An arginine on one of the target's helices stands out at this site: in the starting model, loops from both antibody chains meet around it. The target is the peptide maturation system acyl carrier-related protein of Faecalicatena contorta, and the binder is an antibody Fv, numbered sequentially along each chain. Every structure and binding effect described here is computed, not measured.

Target sequence: MCTINEFNKIMVKRSGIDFSQNTQLWNTPLLGNELNIPVRELILIYFDIESVFKFKVPEDEIIEGCFKTYDSILKMIKKYVTLEY

Starting design: VH: DVQLQESGPSLVKPSQTLSLTCSVTGDSKKEIYWSWIRKFPGNRLEYMGYVKDDGSTVYNPSLKSRISITRDTSKNQYYLDLNSVTTEDTATYYCANYGLDYWGQGTLVTVSA VL: DIVLTQSPATLSVTPGNSVSLSCRASQSVIFGLHWYQQKSHESPRLLIKAISIRVSGIPSRFSGSGSGTDFTLSINSVETEDFGMYFCQQMFSEPPTFGGGTKLEIK

The predicted pose of the binder on its target:
């Protein structure tokens, strides 16, 4: 299982949150007051995703707000990466 | 909340080392990067660099040969040393967290003979 | 280094009117663009993070917008307490850099 496990490693590294154990947070805004992840850490998540999953995030995804939540990022990764089980 | 306060001399002579301390109080456990920023006369801001909790640093290339940022985690203090200062280093110096949402009050340092 | 160009350098406004402040980046900063206010004798205060997210405690008359390289801070119905300097800042690429600022002053 590559995609979700690797994404969760990035998120623990950068946010300190294990989203696999906190599914209630999947749709909570990452930069909002509850999670309040620093913007620089979210940029590092962006770079880690490109490095780990070997694709360039299209600018349209960023404009559409794909980096708002854990769930929206995961959905974007699944769209551009051939998933392994 | 996090509170930051700069301390150090307000007057430094050219060619000396400018040394400042940032003291951090409050709930700082989420912060792993600590920054120094300065504001020149004329309202220009310059990001000087940061230190991480592990002691690693990133410096503005314009200052790389002169700057040192260090930490003492037991005192929750962070230090700026700027070597070989000139009158062009006259500025208000701030410490802040990396996200720049917590700033110290700033300290004016004048470099004058 | 990423250069941030703010315009205008000075903006004179009568309280109650609305204004827009511009910040242009020399390359894309993704969502790593922030806006600060600094009044005389005060430390900078973060107003807007990540282009458009208002920080807790910032009045709703402040808003941020833009994408790519062109960004705007809007202030609806300027109040007398809003006069001072406004800076944009990028934290996409190291070193982080600031714009030259826009001075908002009473007309």
């Amino acid at each position: 299982m590559c995609t979700i496990n690797e994404f969760n490693k990035i998120m623990v590294k950068r946010s300190g949150i294990d989203f696999s154990q906190n599914t209630q947070l999947w749709n909570t805004p990452l930069l909002g007051n509850e999670l309040n992840i620093p913007v620089r850490e979210l940029i590092l998540i962006y770079f880690d995703i490109e490095s780990v999953f070997k694709f360039k995030v299209p600018e349209d995804e960023i404009i559409e707000g794909c980096f708002k939540t854990y769930d929206s990022i995961l959905k974007m990764i699944k769209k551009y990466v051939t998933l392994e089980y | 909340d996090v509170q930051l306060q700069e301390s150090g001399p307000s007057l430094v002579k050219p060619s000396q080392t400018l040394s400042l301390t940032c003291s951090v109080t409050g709930d700082s456990k989420k912060e792993i990067y600590w920054s120094w920023i300065r504001k020149f006369p004329g309202n220009r801001l310059e990001y000087m660099g940061y230190v991480k909790d592990d002691g690693s640093t990133v410096y503005n290339p314009s200052l790389k040969s002169r700057i040192s940022i260090t930490r003492d985690t037991s005192k929750n203090q962070y230090y700026l040393d700027l070597n070989s200062v000139t009158t062009e280093d006259t500025a208000t110096y701030y410490c802040a967290n990396y996200g720049l949402d917590y700033w110290g009050q700033g300290t004016l340092v004048t470099v004058s003979a | 280094d990423i250069v941030l160009t703010q315009s205008p350098a000075t903006l004179s406004v009568t309280p109650g009117n609305s204004v827009s402040l511009s910040c242009r980046a020399s390359q894309s900063v993704i969502f790593g663009l922030h806006w600060y206010q600094q009044k005389s004798h005060e430390s900078p205060r973060l107003l807007i993070k990540a282009i458009s997210i208002r920080v807790s405690g910032i009045p709703s008359r402040f808003s941020g917008s833009g994408s790519g390289t062109d960004f705007t801070l809007s202030i609806n119905s300027v109040e007398t307490e809003d006069f001072g300097m406004y800076f944009c800042q990028q934290m996409f690429s190291e070193p982080p850099t600031f714009g030259g600022g826009t001075k908002l002053e009473i007309k």

That arginine, target R40, forms a salt bridge with light-chain E94, hydrogen-bonds to the backbone of light-chain M91 and F92, and rests against heavy-chain Y98. Light-chain I30 and F31, in CDR-L1, cover a hydrophobic patch made of target L42, I43, Y46, I62 and F67.

The first variant changes heavy-chain E to D at position 31 and G to N at position 99. In simulations of the complex, it is predicted to bind about as favorably as the starting design, which remains the running best. N99 in CDR-H3 reaches target P38 without evident benefit, while position 31 makes no lasting contact either way.

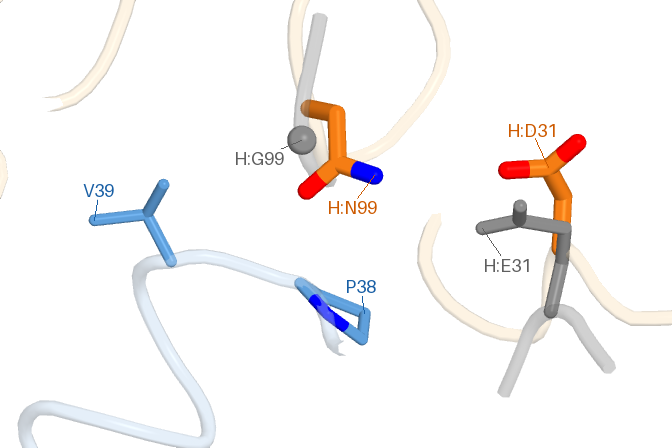
Heavy-chain G to N at 99 and E to D at 31 with target P38 and V39, showing old side chains in gray, new ones in orange and the target in blue. In every panel, a dashed line is a polar contact in that particular model; the text follows the consensus of the predictions, so the two can differ.

Changes: light-chain I to L at position 30, F to Y at 31 and G to I at 32. Predicted hold on the target: looser. The original residues cover the hydrophobic patch, with G32 just grazing target V39 and I43. The variant cannot be placed reliably, so its contacts are unknown.

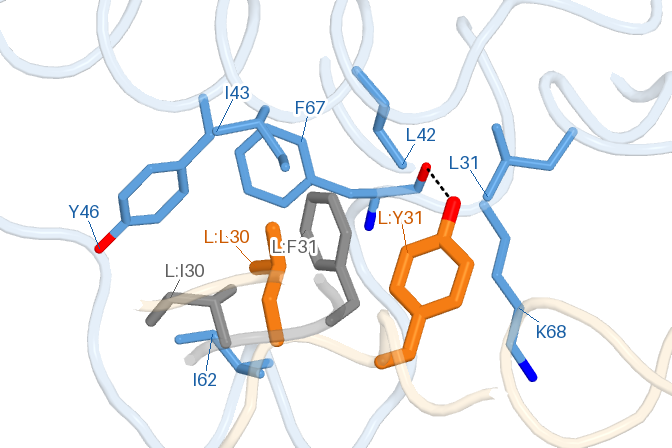
Light-chain F to Y at 31 and I to L at 30, with target L42, I43, Y46, I62 and F67.

With heavy-chain Y to N at position 33 and light-chain G to F at position 32, the binder is predicted to bind far more loosely. Y33, in CDR-H1, only brushes target E41 and L44. No dependable pose emerges, but a phenyl ring may not fit where glycine sits beside the target helix.

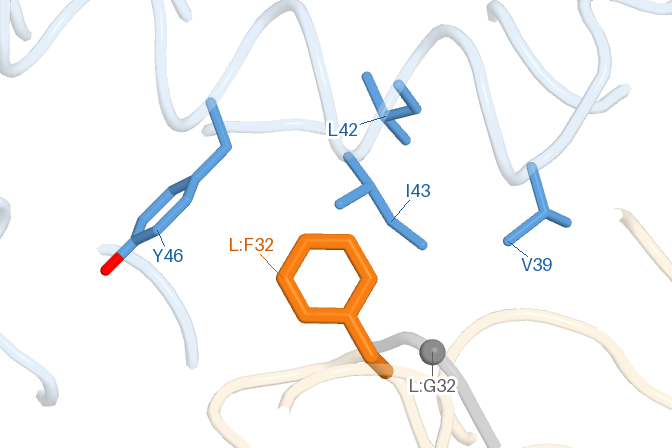
Light-chain G to F at 32, with target V39, L42, I43 and Y46.

According to the prediction, the variant with heavy-chain Y to H at position 33 and light-chain G to L at position 32 binds far worse than the running best. Its placement is again uncertain. All three bulky replacements for G32 accompany losses, which suggests crowding, though none comes alone.

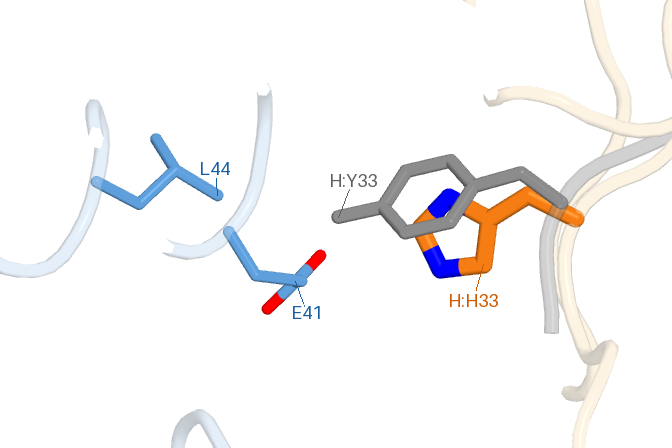
Heavy-chain Y to H at 33, overlaid on the earlier pose, with target E41 and L44.

If the binder is given light-chain S to Y at position 28, I to L at 30 and E to P at 94, it is expected to bind far worse. S28 only skims target E59, whereas E94 pairs with target R40. The new pose is unresolved, but proline cannot supply that charge, a plausible cause.

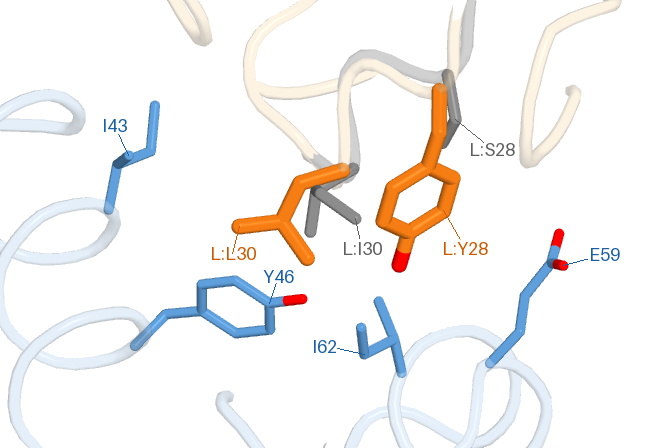
Light-chain I to L at 30 and S to Y at 28, with target Y46, E59 and I62.

The model suggests that light-chain I to T at position 30 and M to L at 91 leave affinity higher than before. Both carry forward. The smaller, more polar T30 still lies against target Y46 and I62, and L91 keeps the backbone hydrogen bond to target R40, while light-chain F92 loses contact with target I43. These contacts do not explain the gain.

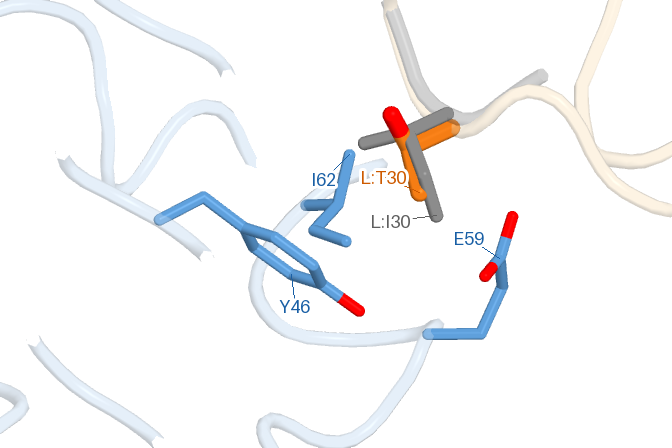
Light-chain I to T at 30, with target Y46, E59 and I62.

In simulations, the variant with light-chain I to S at position 53, S to N at 56 and E to L at 94 is predicted to bind far less favorably than the running best. In CDR-L2, I53 rests on target L31 and S56 grazes target N33. No pose is trustworthy, but losing both a hydrophobic side chain and the charge facing target R40 could account for the drop.

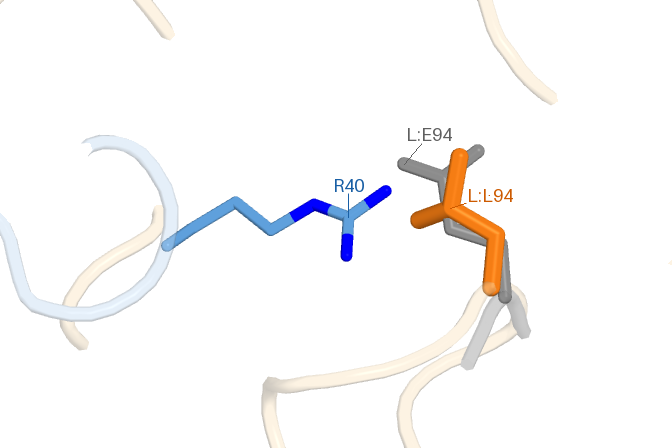
Light-chain E to L at 94, overlaid on the earlier pose, with target R40.

Changes: heavy-chain Y to V at position 33, plus light-chain H to Y at 34 and F to L at 92. Predicted hold: much looser. In the running best, Y33 hydrogen-bonds to target E41, H34 touches target V39, and F92 meets target F47. Valine lacks the hydroxyl and tyrosine may crowd position 34, but without a reliable pose the cause stays open.

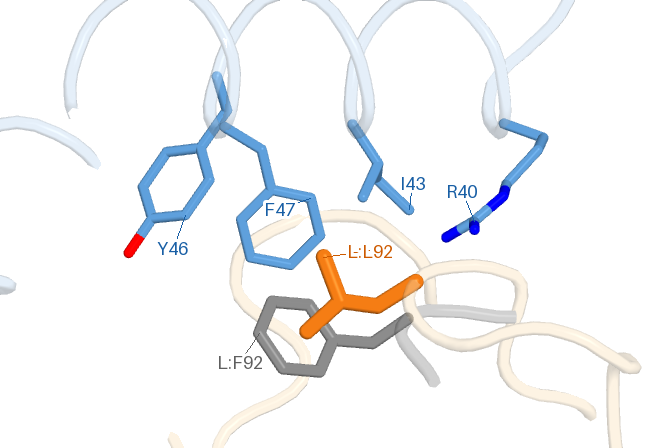
Light-chain F to L at 92, overlaid on the earlier pose, with target R40, I43, Y46 and F47.

With light-chain F to Y at position 31 and F to M at 92, modelled binding is far looser. F31 nestles among target L42, I43, I62 and F67. The variant has no settled placement, but an added hydroxyl would probably be costly to bury among these nonpolar side chains.

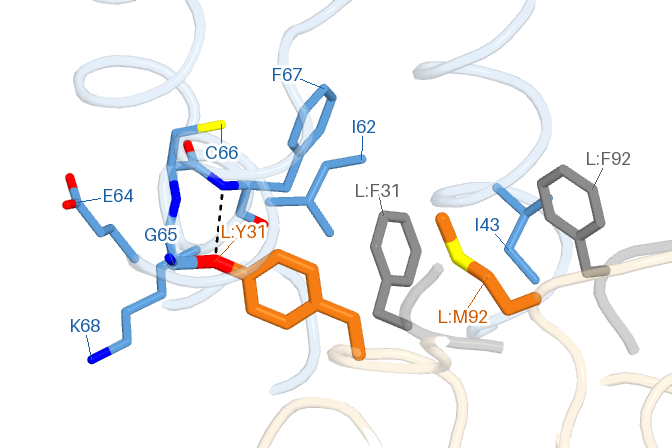
Light-chain F to Y at 31 and F to M at 92, with target I43, I62 and F67.

According to the prediction, pairing light-chain F to Y at position 31 with L to Y at 91 makes binding far worse. The new contacts cannot be read with confidence. Y31 is again suspect, and a ring at 91 might disturb the backbone that holds target R40.

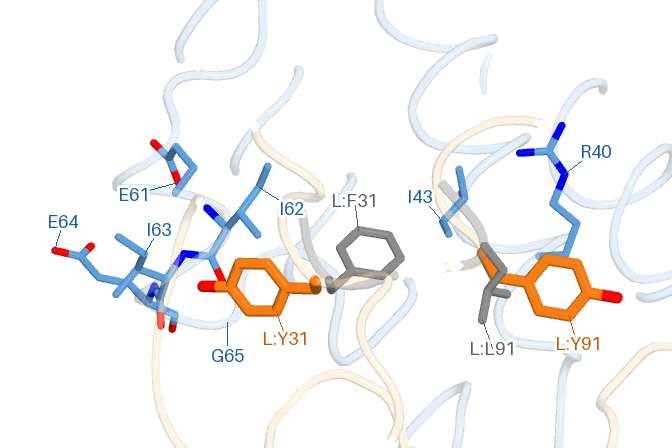
Light-chain F to Y at 31 and L to Y at 91, overlaid on the earlier pose, with target R40, I43 and I62.

Given light-chain T to I at position 30 and I to E at 53, the binder is expected to bind far worse. I30 touches target Y46 and I62 just as threonine does, but E53 nearly loses target L31. A carboxylate is a poor partner for leucine, which may explain the loss, although the reversion at 30 could contribute.

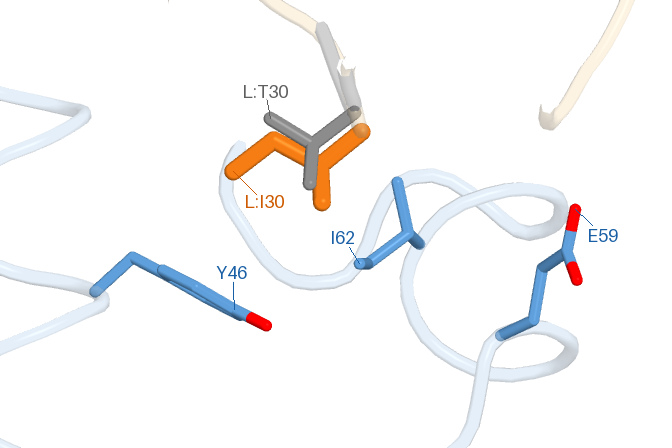
Light-chain T to I at 30, with target Y46, E59 and I62.

The model suggests that light-chain T to V at position 30, S to N at 56 and F to M at 92 leave affinity lower than before. All three positions keep their target partners. Elsewhere, a backbone hydrogen bond from light-chain G68 to target E59 disappears, but the contacts offer no firm explanation.

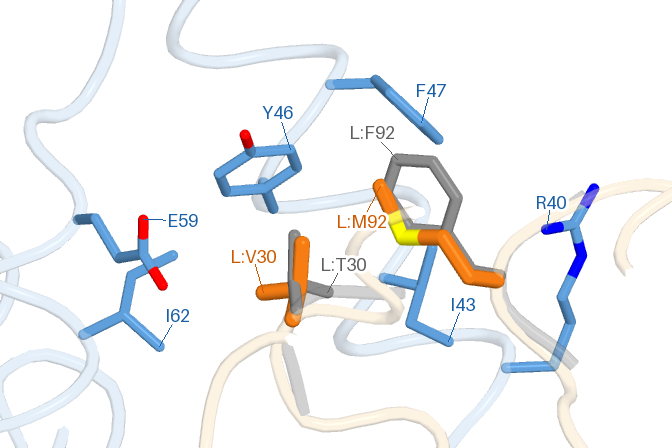
Light-chain F to M at 92 and T to V at 30, with target R40, Y46, F47 and I62.

The variant with heavy-chain S to V at position 28, E to D at 31 and G to N at 99 is predicted to bind more favorably than the running best, and replaces it. N99 meets target P38, and neighboring heavy-chain Y98 gains packing and a hydrogen bond with target E41, while light-chain G68 loses its bond to target E59. V28 and D31 make no lasting contact. The changes at 31 and 99 are neutral in the first variant, so the difference may lie in V28 or the updated light chain.

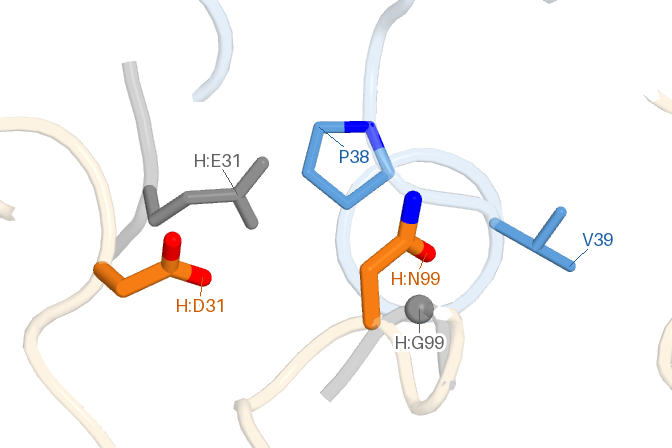
Heavy-chain G to N at 99 and E to D at 31, with target P38 and V39.

Changes: heavy-chain I to N at position 32 and light-chain P to L at position 96. Predicted hold: tighter, and both carry forward. Unlike proline, L96 in CDR-L3 lies against target R40, and light-chain F92 regains target I43. Leucine plausibly suits the arginine's hydrocarbon stem. Heavy-chain position 32 has no steady contact before or after, though it could act indirectly.

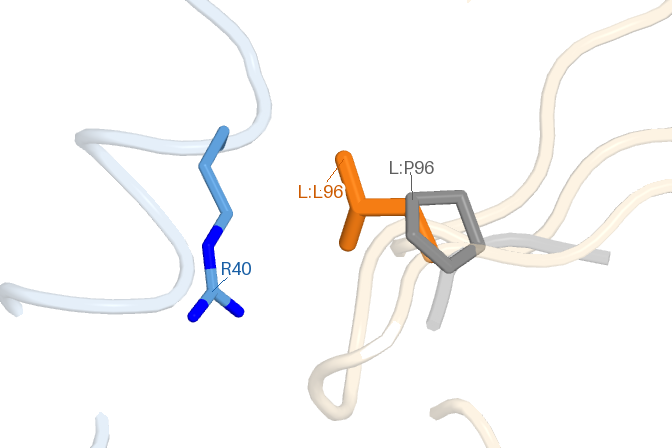
Light-chain P to L at 96, with target R40.

With heavy-chain Y to F at position 98 and light-chain F to N at position 92, computed binding is looser. F98 keeps its packing but loses the hydrogen bond to target E41. N92 keeps the backbone bond to target R40 but gives up target I43, Y46 and F47, probably because it is too short and polar for that surface.

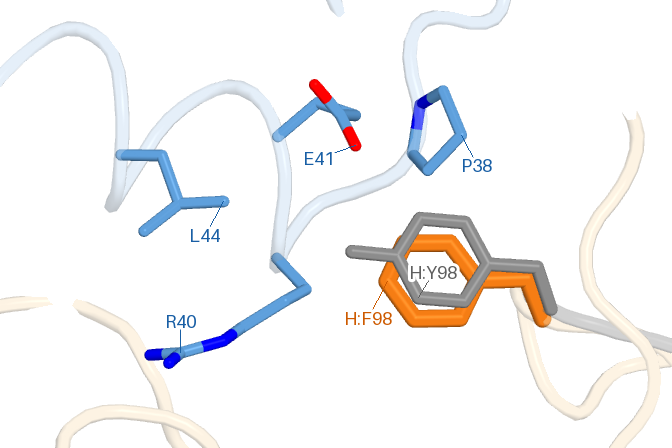
Heavy-chain Y to F at 98, with target P38, R40, E41 and L44.

According to the prediction, the variant with heavy-chain Y to N at position 98 and light-chain F to M at position 92 binds much like the running best, which stays. M92 preserves all of phenylalanine's contacts. N98 retains only target P38, perhaps offset by new packing of heavy-chain Y33 against target E41 and light-chain F31 against target V39. Position 98 loses its hydrogen bond here too, so N92 seems the likelier problem in the previous variant.

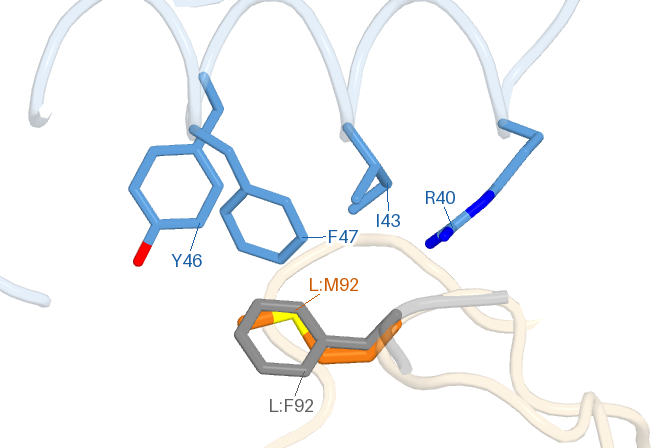
Light-chain F to M at 92, with target R40, I43, Y46 and F47.

If the binder is given light-chain F to N at position 31 and S to D at 93, it is expected to bind far worse. S93 only brushes target R40, while F31 fills the hydrophobic patch. No reliable pose results, but losing the ring probably outweighs anything an acid near the arginine could offer.

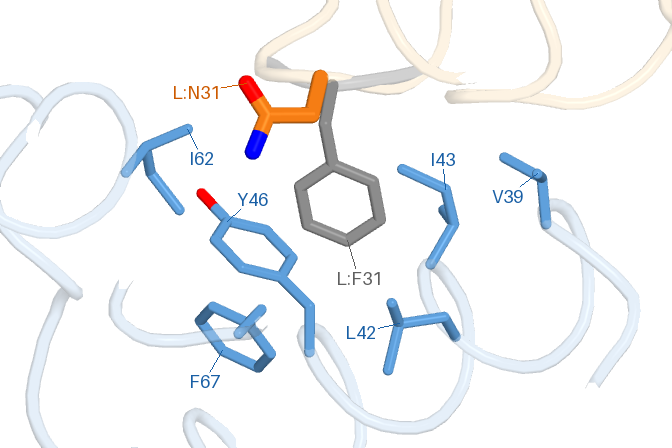
Light-chain F to N at 31, overlaid on the earlier pose, with target L42, I43, I62 and F67.

The overall best design carries heavy-chain V28, D31, N32 and N99 with light-chain T30, L91 and L96. It is predicted to bind far better than the start, with a confidently modelled interface.

Final design: VH: DVQLQESGPSLVKPSQTLSLTCSVTGDVKKDNYWSWIRKFPGNRLEYMGYVKDDGSTVYNPSLKSRISITRDTSKNQYYLDLNSVTTEDTATYYCANYNLDYWGQGTLVTVSA VL: DIVLTQSPATLSVTPGNSVSLSCRASQSVTFGLHWYQQKSHESPRLLIKAISIRVSGIPSRFSGSGSGTDFTLSINSVETEDFGMYFCQQLFSEPLTFGGGTKLEIK

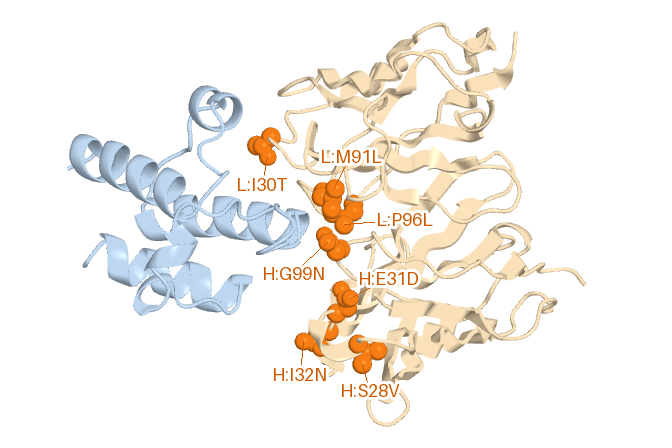
The whole final complex, with the target pale blue, the binder pale orange and side chains that differ from the start as orange spheres.

The predictions favor a binder that surrounds target R40 with an acid at light-chain 94, backbone hydrogen bonds from light-chain 91 and 92, and leucine at light-chain 96. For the target's nonpolar surfaces, they favor phenylalanine at light-chain 31, a large hydrophobic residue at 92 and isoleucine at 53, with threonine at 30 beside target Y46. Heavy-chain Y98 and N99 cover target P38, and Y98 also reaches target E41, though it appears replaceable.

The changes to avoid are in the light chain: bulk at 32, polar groups at 31 or 53, a short polar residue at 92, and loss of the charge at 94. Every variant combines changes, so each of these preferences is an inference.